# Nanobody variants against an XRE-family transcriptional regulator

The target is an XRE-family transcriptional regulator from Eubacteriales, or possibly one domain of it. Its binding site combines a helical face, where charged side chains flank a phenylalanine, with a proline-rich loop near the C-terminus.

Target sequence: MNVEYTSNYPSFENRDYYVDLGEHIAFYRKRANITQAQLASRVHITRSYLSRIENSNTSQSFSLELLFNISRELKVPPRYFFEPFPTPAGMED

Starting nanobody (VHH) sequence: EVQLVESGGGVVQPGRSLRLSCAASGFTISDYYMHWVRQAPGKGLEWIGNIFDSGFTYYNPSLKSLVTISRDDSTNTLYLQMNSLRAEDTAIYYCARANFIVPLLELEYWGKGTLVTVSS

Backbone model:
Amino acid sequence: MNVEYTSNYPSFENRDYYVDLGEHIAFYRKRANITQAQLASRVHITRSYLSRIENSNTSQSFSLELLFNISRELKVPPRYFFEPFPTPAGMED
Amino acid sequence: EVQLVESGGGVVQPGRSLRLSCAASGFTISDYYMHWVRQAPGKGLEWIGNIFDSGFTYYNPSLKSLVTISRDDSTNTLYLQMNSLRAEDTAIYYCARANFIVPLLELEYWGKGTLVTVSS
């Protein structure tokens, strides 16, 4: 039986990608100066679910649709969530 | 008052390991993104890596295999473990706290630095 998987749990092989993605979401949310509760409300998920998405210890999967809604709400192009974090200003390479 | 005090520097032989400490006061270290930065003689500032409030770490790709950042929340202390030290790792090493207010990635508070000299 193939269940169309709507699970929020990543496969073992993808855990680090979702951890990194969650850290990017938290980074840009804090830059936007909004709380987890505010972002979660605006993208129509629970604060608890967003907390799991952002938490590097829980490694939560989620849909591209949610990512695009987060991207729009934070005013951050989707590609930035997959790029290395910017280095602090004034640093050499 | 926010203060960061680095320690553990000194003269080490090539190939050895060294752990630097950064004692933080005036704030809770696990509430912030903390960074390690170094400056070799005659060079600019080089970012080593950071540790997020979550505990997740990111590193300068050129140093990733040589360094590890950690913290002890019970002592409010940030650490930098450096392995297989080379002469080019001679530098002043700083810890710094990121400012989340615009611009987001400015390092607002810095320690005085601790000197590491790798002498062959």
């Amino acid at each position: 039986m193939n269940v169309e998987y709507t699970s929020n749990y990543p496969s073992f092989e993808n855990r680090d990608y979702y951890v990194d993605l969650g850290e990017h979401i938290a980074f840009y949310r804090k830059r936007a100066n909004i709380t987890q509760a505010q972002l979660a409300s605006r993208v129509h998920i629970t604060r608890s679910y967003l907390s799991r998405i952002e938490n590097s210890n829980t490694s939560q999967s989620f849909s591209l649709e949610l990512l695009f809604n987060i991207s729009r709400e934070l005013k951050v192009p989707p590609r930035y969530f997959f790029e290395p974090f910017p280095t602090p200003a004034g640093m050499e390479d | 008052e926010v203060q960061l005090v680095e320690s553990g520097g000194g003269v080490v032989q090539p190939g050895r390991s060294l752990r630097l400490s950064c004692a933080a006061s005036g704030f809770t270290i696990s509430d912030y993104y903390m960074h390690w930065v170094r400056q070799a003689p005659g060079k600019g500032l080089e970012w080593i890596g950071n540790i997020f409030d979550s505990g997740f770490t990111y590193y300068n790709p050129s140093l990733k295999s040589l360094v590890t950042i950690s913290r002890d929340d019970s002592t409010n202390t940030l650490y930098l473990q450096m392995n297989s030290l080379r002469a080019e790792d001679t530098a002043i090493y700083y810890c710094a706290r990121a400012n989340f207010i615009v611009p987001l990635l400015e390092l607002e508070y810095w320690g005085k630095g601790t000197l590491v000299t790798v002498s062959s």

Numbering is sequential along each chain and follows no antibody scheme. All structures and binding effects here are computed predictions, not measurements.

In the starting design, the binder's CDR2 meets target Val19, Asp20, Glu23, Lys30 and Phe85, while CDR1 and CDR3 share target Phe27 and Pro88. The binder's framework residues Val37, Leu45, Trp47 and Trp110 surround target Met91. This design is the first running best, and each mutant is built on whichever design holds that place.

## 1. Y33M+F56N

With Y33M+F56N, the binder is predicted to bind the target far less readily. In the running best, Tyr33 in CDR1 rests against target Phe27, and Phe56 in CDR2 covers target Val19 and Glu23. The mutant loses both rings and cannot be placed reliably on the target, so the cost of each substitution is unknown.

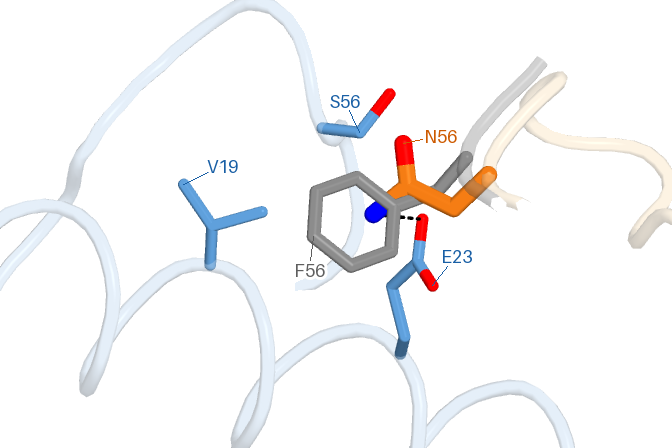
F56N beside target Val19, Glu23 and Ser56, with the old side chain in gray, the new one in orange and target residues in blue. Each close-up shows one of several predicted models, with close polar atoms joined by dashes; only those that persist from model to model count as bonds in the text.

## 2. H35Q+D53N

Swapped into the running best, H35Q+D53N severely impairs predicted binding. His35 in CDR1 lies against target Pro88, and Asp53 in CDR2 forms a salt bridge with target Lys30. The substitutions remove a ring and a charge, and either loss could matter, but the mutant's position is too uncertain to tell.

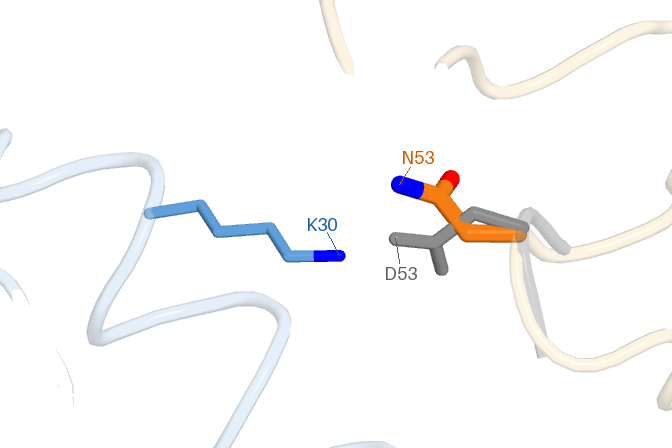
D53N near target Lys30, with the mutant laid onto the earlier design's pose.

## 3. Y58R+L104Q

The binder with Y58R+L104Q is a far weaker predicted hit than the running best. Tyr58 in CDR2 hydrogen-bonds to target Asp20 and leans on both that residue and target Phe85, whereas Leu104 in CDR3 has no consistent partner. No dependable complex emerges, but losing tyrosine's combined ring and hydroxyl seems the likelier cause.

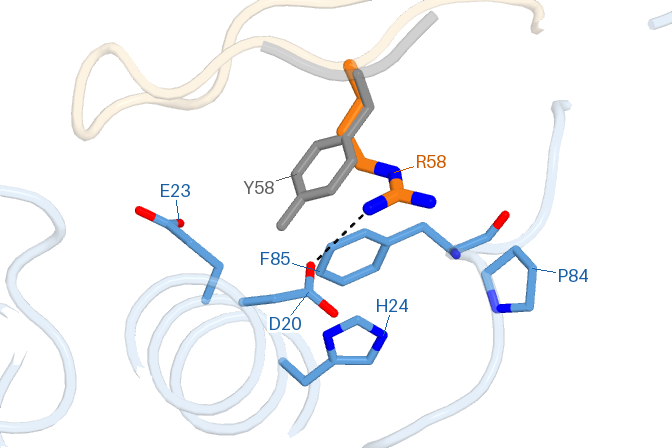
Y58R among target Asp20, Glu23, His24, Pro84 and Phe85.

## 4. F56M+L107N

Carrying F56M+L107N, the binder is expected to bind much less readily. Methionine replaces the CDR2 ring over target Val19 and Glu23, and asparagine replaces the CDR3 leucine against target Pro88. A polar amide is plausibly a poor partner for proline's nonpolar ring, though the new contacts are unresolved and neither substitution is tested alone.

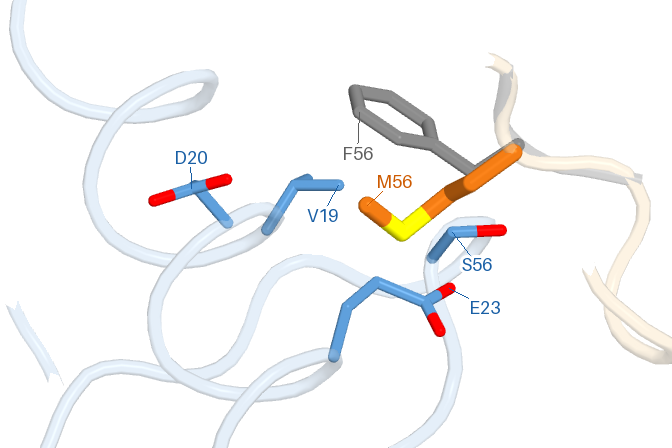
F56M near target Val19, Asp20, Glu23 and Ser56, with the mutant overlaid on the earlier pose.

## 5. F100E+L105I

Introducing F100E+L105I impairs modelled binding. Both positions are in CDR3, where Phe100 only grazes target Lys30 and Leu105 spans target Phe27 and Pro88. Glutamate could in principle pair with the lysine, and isoleucine stays hydrophobic, yet the mutant finds no settled orientation. The lost ring or the altered branching may be responsible.

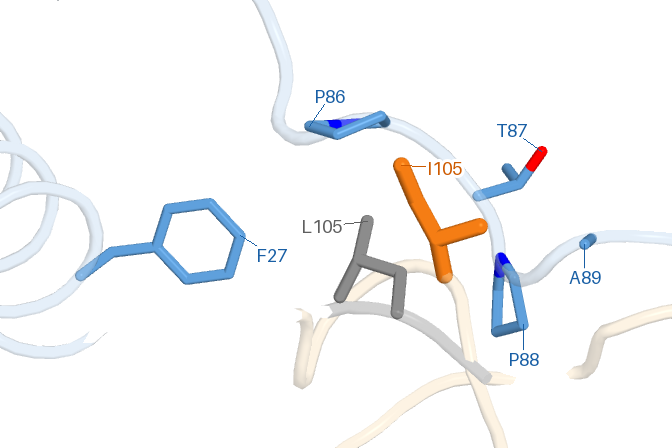
L105I near target Phe27 and Pro86 through Ala89, with the mutant laid onto the earlier pose.

## 6. Y33I+L105E

The Y33I+L105E mutant is predicted to be a much weaker binder than the running best. Binder Tyr33 and Leu105 both contact target Phe27, and the leucine also reaches target Pro88. The mutant's placement is uncertain, but removing a ring and adding a charge probably suits this nonpolar patch poorly.

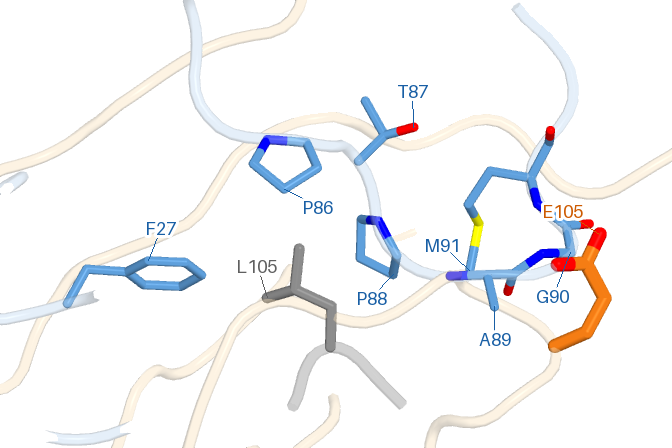
L105E near target Phe27 and Pro86 through Met91, with the mutant overlaid on the earlier pose.

## 7. F56S+L104E

With F56S+L104E, the binder is predicted to bind far more readily. In CDR2, Ser56 trades the ring's contacts with target Val19 and Glu23 for a hydrogen bond to that glutamate. In CDR3, Glu104 brushes target Arg31 and Ala89, where leucine has no steady contact.

A small hydroxyl may suit the target's carboxylate better than a bulky ring does, and the new negative charge may complement the arginine. The gain belongs to the pair, and this mutant becomes the running best.

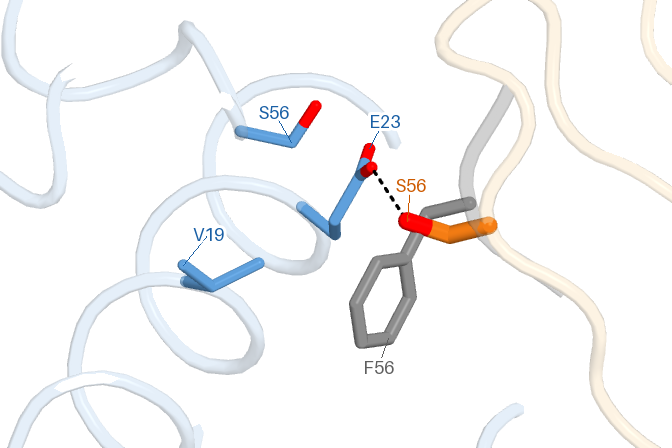
Binder substitution F56S beside target Val19, Glu23 and the target's own Ser56.

## 8. I101T+L107F

Added to the running best, I101T+L107F sharply impairs predicted binding. In CDR3, Thr101 loses isoleucine's light touch on target Arg31, while Phe107 keeps the contact with target Pro88 and also reaches target Met91. Elsewhere, binder His35 loses target Pro88 and binder Trp47 loses target Thr87. The larger ring may gain its contact by nudging the target loop away from other partners.

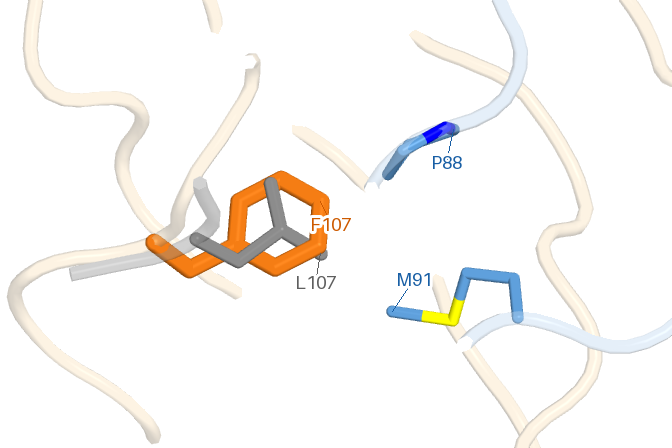
L107F beside target Pro88 and Met91.

## 9. Y58R+P103G

The binder with Y58R+P103G is a far weaker computed hit than the running best. Arginine replaces the CDR2 tyrosine that engages target Asp20 and Phe85, and glycine replaces a CDR3 proline whose backbone hydrogen-bonds to target Arg31. As in mutant 3, no reliable arrangement is found, which casts suspicion on the shared Y58R.

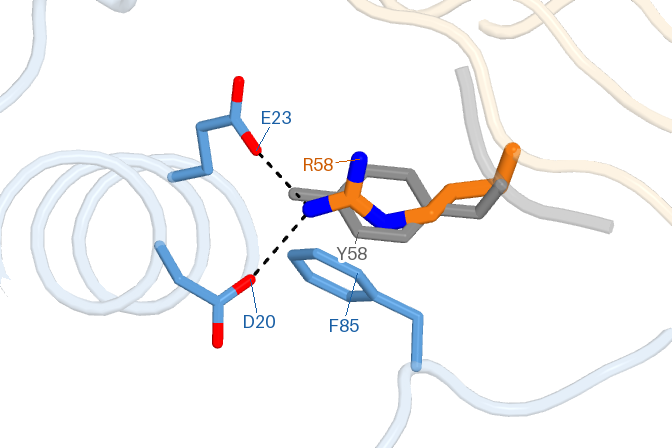
Y58R beside target Asp20, Glu23 and Phe85.

## 10. Y33Q+Y58M

Given Y33Q+Y58M, the binder is expected to bind much less readily. It loses the CDR1 ring against target Phe27 and the CDR2 ring against target Phe85, and methionine cannot reproduce the hydroxyl's bond to target Asp20. Flexible side chains seem poor stand-ins for these tyrosines, although the new contacts cannot be read with confidence.

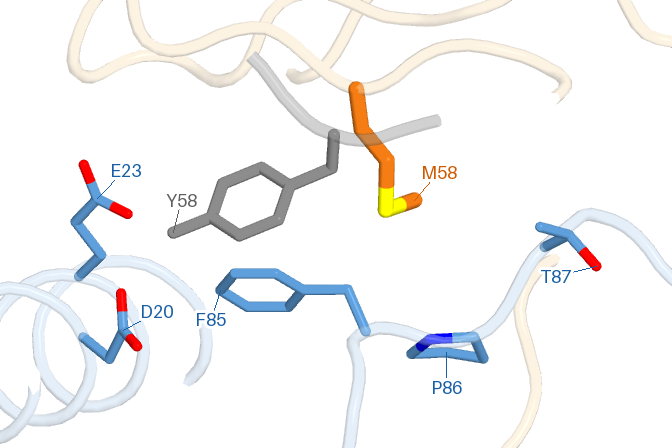
Y58M among target Asp20, Glu23, Phe85, Pro86 and Thr87.

## 11. S56A+E104Y

Swapping in S56A+E104Y impairs modelled binding. Ala56 in CDR2 still touches target Glu23 but loses the hydrogen bond. Tyr104 in CDR3 replaces glutamate's glancing contacts, hydrogen-bonding to target Arg31 and lying against it and target Pro86. Binder Phe52 gains target Phe27, while binder Leu45 loses target Met91. The new contacts may not repay the lost serine bond, negative charge or framework packing.

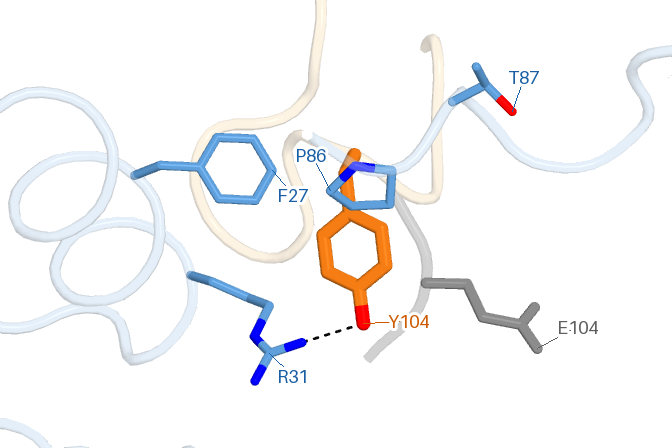
E104Y near target Phe27, Arg31, Pro86 and Thr87, with the old binder laid onto the new pose.

## 12. Y33P+F52Y

The Y33P+F52Y mutant is a far weaker predicted binder than the running best. Proline removes the CDR1 ring from target Phe27 and may distort the backbone. Tyrosine adds a hydroxyl to the CDR2 ring that sits against target Glu23 and Phe85. Without a trustworthy complex, the two effects cannot be separated.

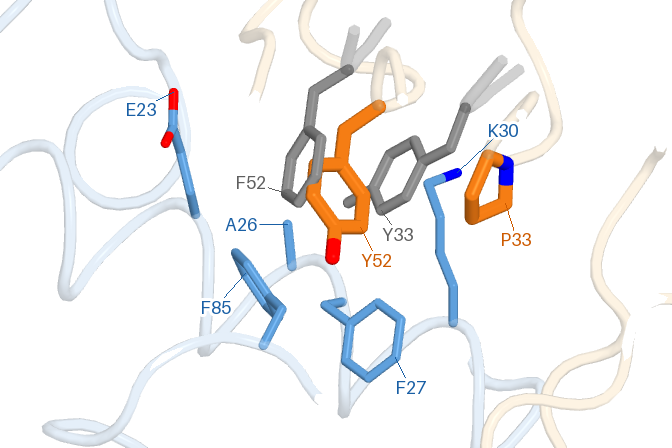
F52Y and Y33P among target Glu23, Ala26, Phe27, Lys30 and Phe85.

## 13. Y33F+L107I

With Y33F+L107I, the binder is predicted to bind far less readily. Both substitutions are conservative, keeping a CDR1 ring for target Phe27 and an aliphatic CDR3 side chain for target Pro88, yet no clear binding mode results. The earlier contacts do not explain so large a drop; the tyrosine's hydroxyl or the leucine's exact shape may matter.

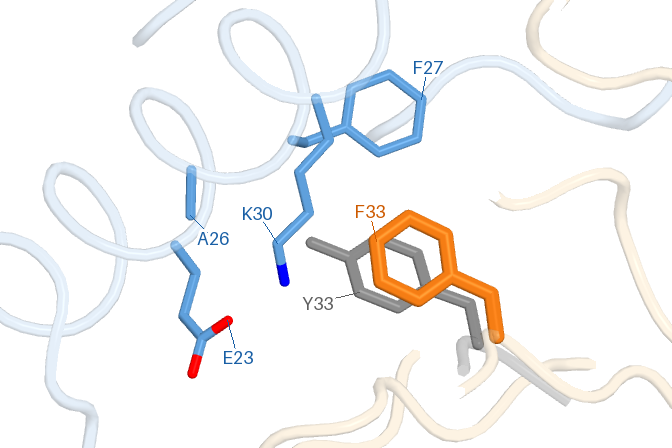
Y33F beside target Glu23, Ala26, Phe27 and Lys30.

## 14. Y58I+P103R

Placed in the running best, Y58I+P103R greatly impairs computed binding. Isoleucine in CDR2 offers neither a hydroxyl for target Asp20 nor a ring for target Phe85. Arginine in CDR3 brings positive charge to a position whose backbone bonds to target Arg31. Lost contacts and repulsion are both plausible, but the mutant's geometry is uncertain.

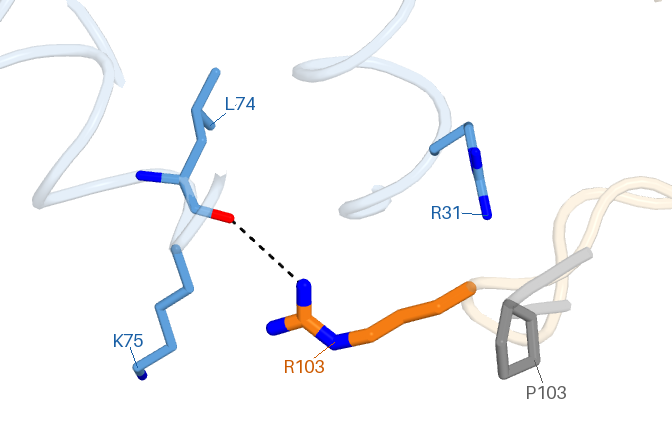
P103R near target Arg31, Leu74 and Lys75.

## 15. D53T+P103G

The binder with D53T+P103G is a stronger predicted hit than the running best. Asp53 in CDR2 pairs with target Lys30 but also sits near the like-charged target Glu23. Neutral Thr53 hydrogen-bonds to the lysine, plausibly keeping a partner while shedding the repulsion. In CDR3, Gly103 loses the backbone bond to target Arg31 and only skims it. Binder Phe52 gains contact with target Phe27, and binder Ser54 gains a hydrogen bond to target Ser56.

Neither substitution is isolated, and both pass into the new running best. That P103G is tolerated here further implicates Y58R in mutant 9.

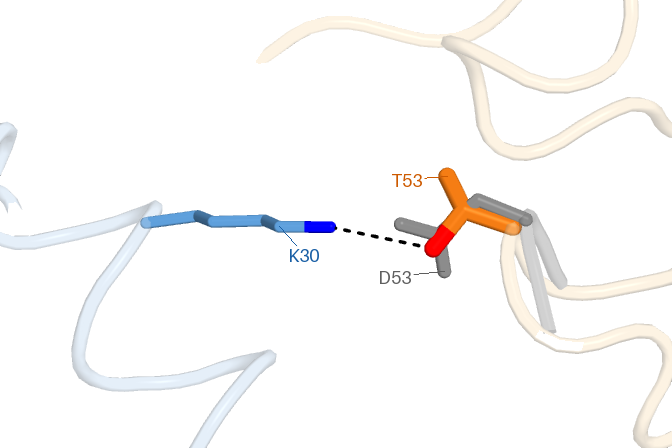
D53T beside target Lys30.

## 16. F100V+G103H

Carrying F100V+G103H, the binder is expected to bind much less readily. In the running best, Phe100 in CDR3 now lies across target Phe27, Lys30 and Arg31, whereas valine scarcely reaches the lysine. Binder His103 rests on target Arg31 and hydrogen-bonds to its backbone. Binder Leu105 exchanges target Pro88 for target Pro86, and binder Ser54 loses its bond to target Ser56. The lost ring and these rearrangements probably outweigh what histidine adds.

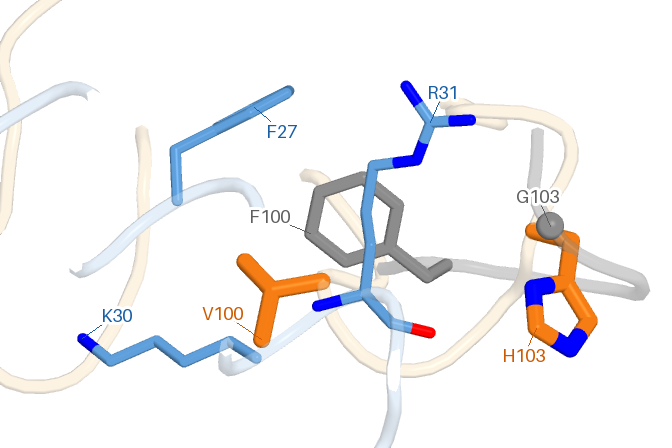
F100V and G103H beside target Phe27, Lys30 and Arg31.

## 17. F52G+Y58R

Swapped into the running best, F52G+Y58R severely impairs predicted binding. Glycine strips out the CDR2 ring that touches target Glu23, Phe27 and Phe85, and arginine again replaces the tyrosine serving target Asp20 and Phe85. The mutant cannot be positioned reliably, consistent with target Phe85 losing its aromatic partners.

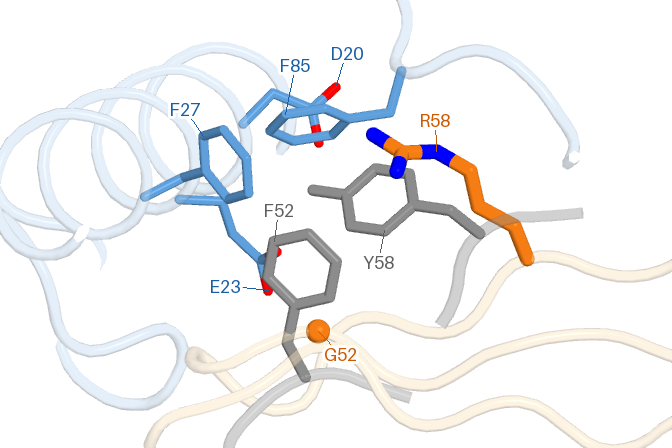
Y58R and F52G among target Asp20, Glu23, Phe27 and Phe85.

## The best design and what the target wants

The overall best is mutant 15, which carries D53T+F56S+P103G+L104E relative to the start. Its predicted binding is far better than the starting design's, and its interface is modelled with confidence.

Final sequence: EVQLVESGGGVVQPGRSLRLSCAASGFTISDYYMHWVRQAPGKGLEWIGNIFTSGSTYYNPSLKSLVTISRDDSTNTLYLQMNSLRAEDTAIYYCARANFIVGELELEYWGKGTLVTVSS

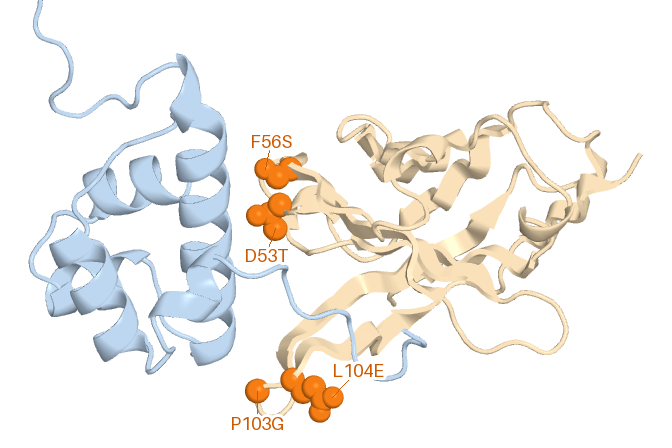
The whole final complex, with the target in pale blue, the binder in pale orange and the side chains that differ from the start as orange spheres.

The predictions favor an aromatic core: binder Tyr33, Phe52 and Phe100 around target Phe27, and binder Phe52 and Tyr58 against target Phe85, with Tyr58 also bonding to target Asp20. Along the target loop, they favor binder His35, Trp47, Leu105 and Leu107 around target Pro88. The framework pocket for target Met91 and the backbone bonds to target Glu92 complete the interface, though no mutant substitutes those positions.

Beside the target's charged helical residues, the predictions favor small, neutral hydroxyl side chains: binder Thr53 for target Lys30, and binder Ser54 and Ser56 for target Glu23. In CDR3, the favored design has Gly103 near target Arg31 and Glu104 against target Ala89.

Because the substitutions come in pairs, single-position preferences remain inferences. The predictions argue against replacing binder Tyr33 or Tyr58, shrinking Phe52 or Phe100, or changing the shape or polarity of Leu105 and Leu107. They also disfavor extra contacts that come at the expense of existing packing on target Pro88 and Met91.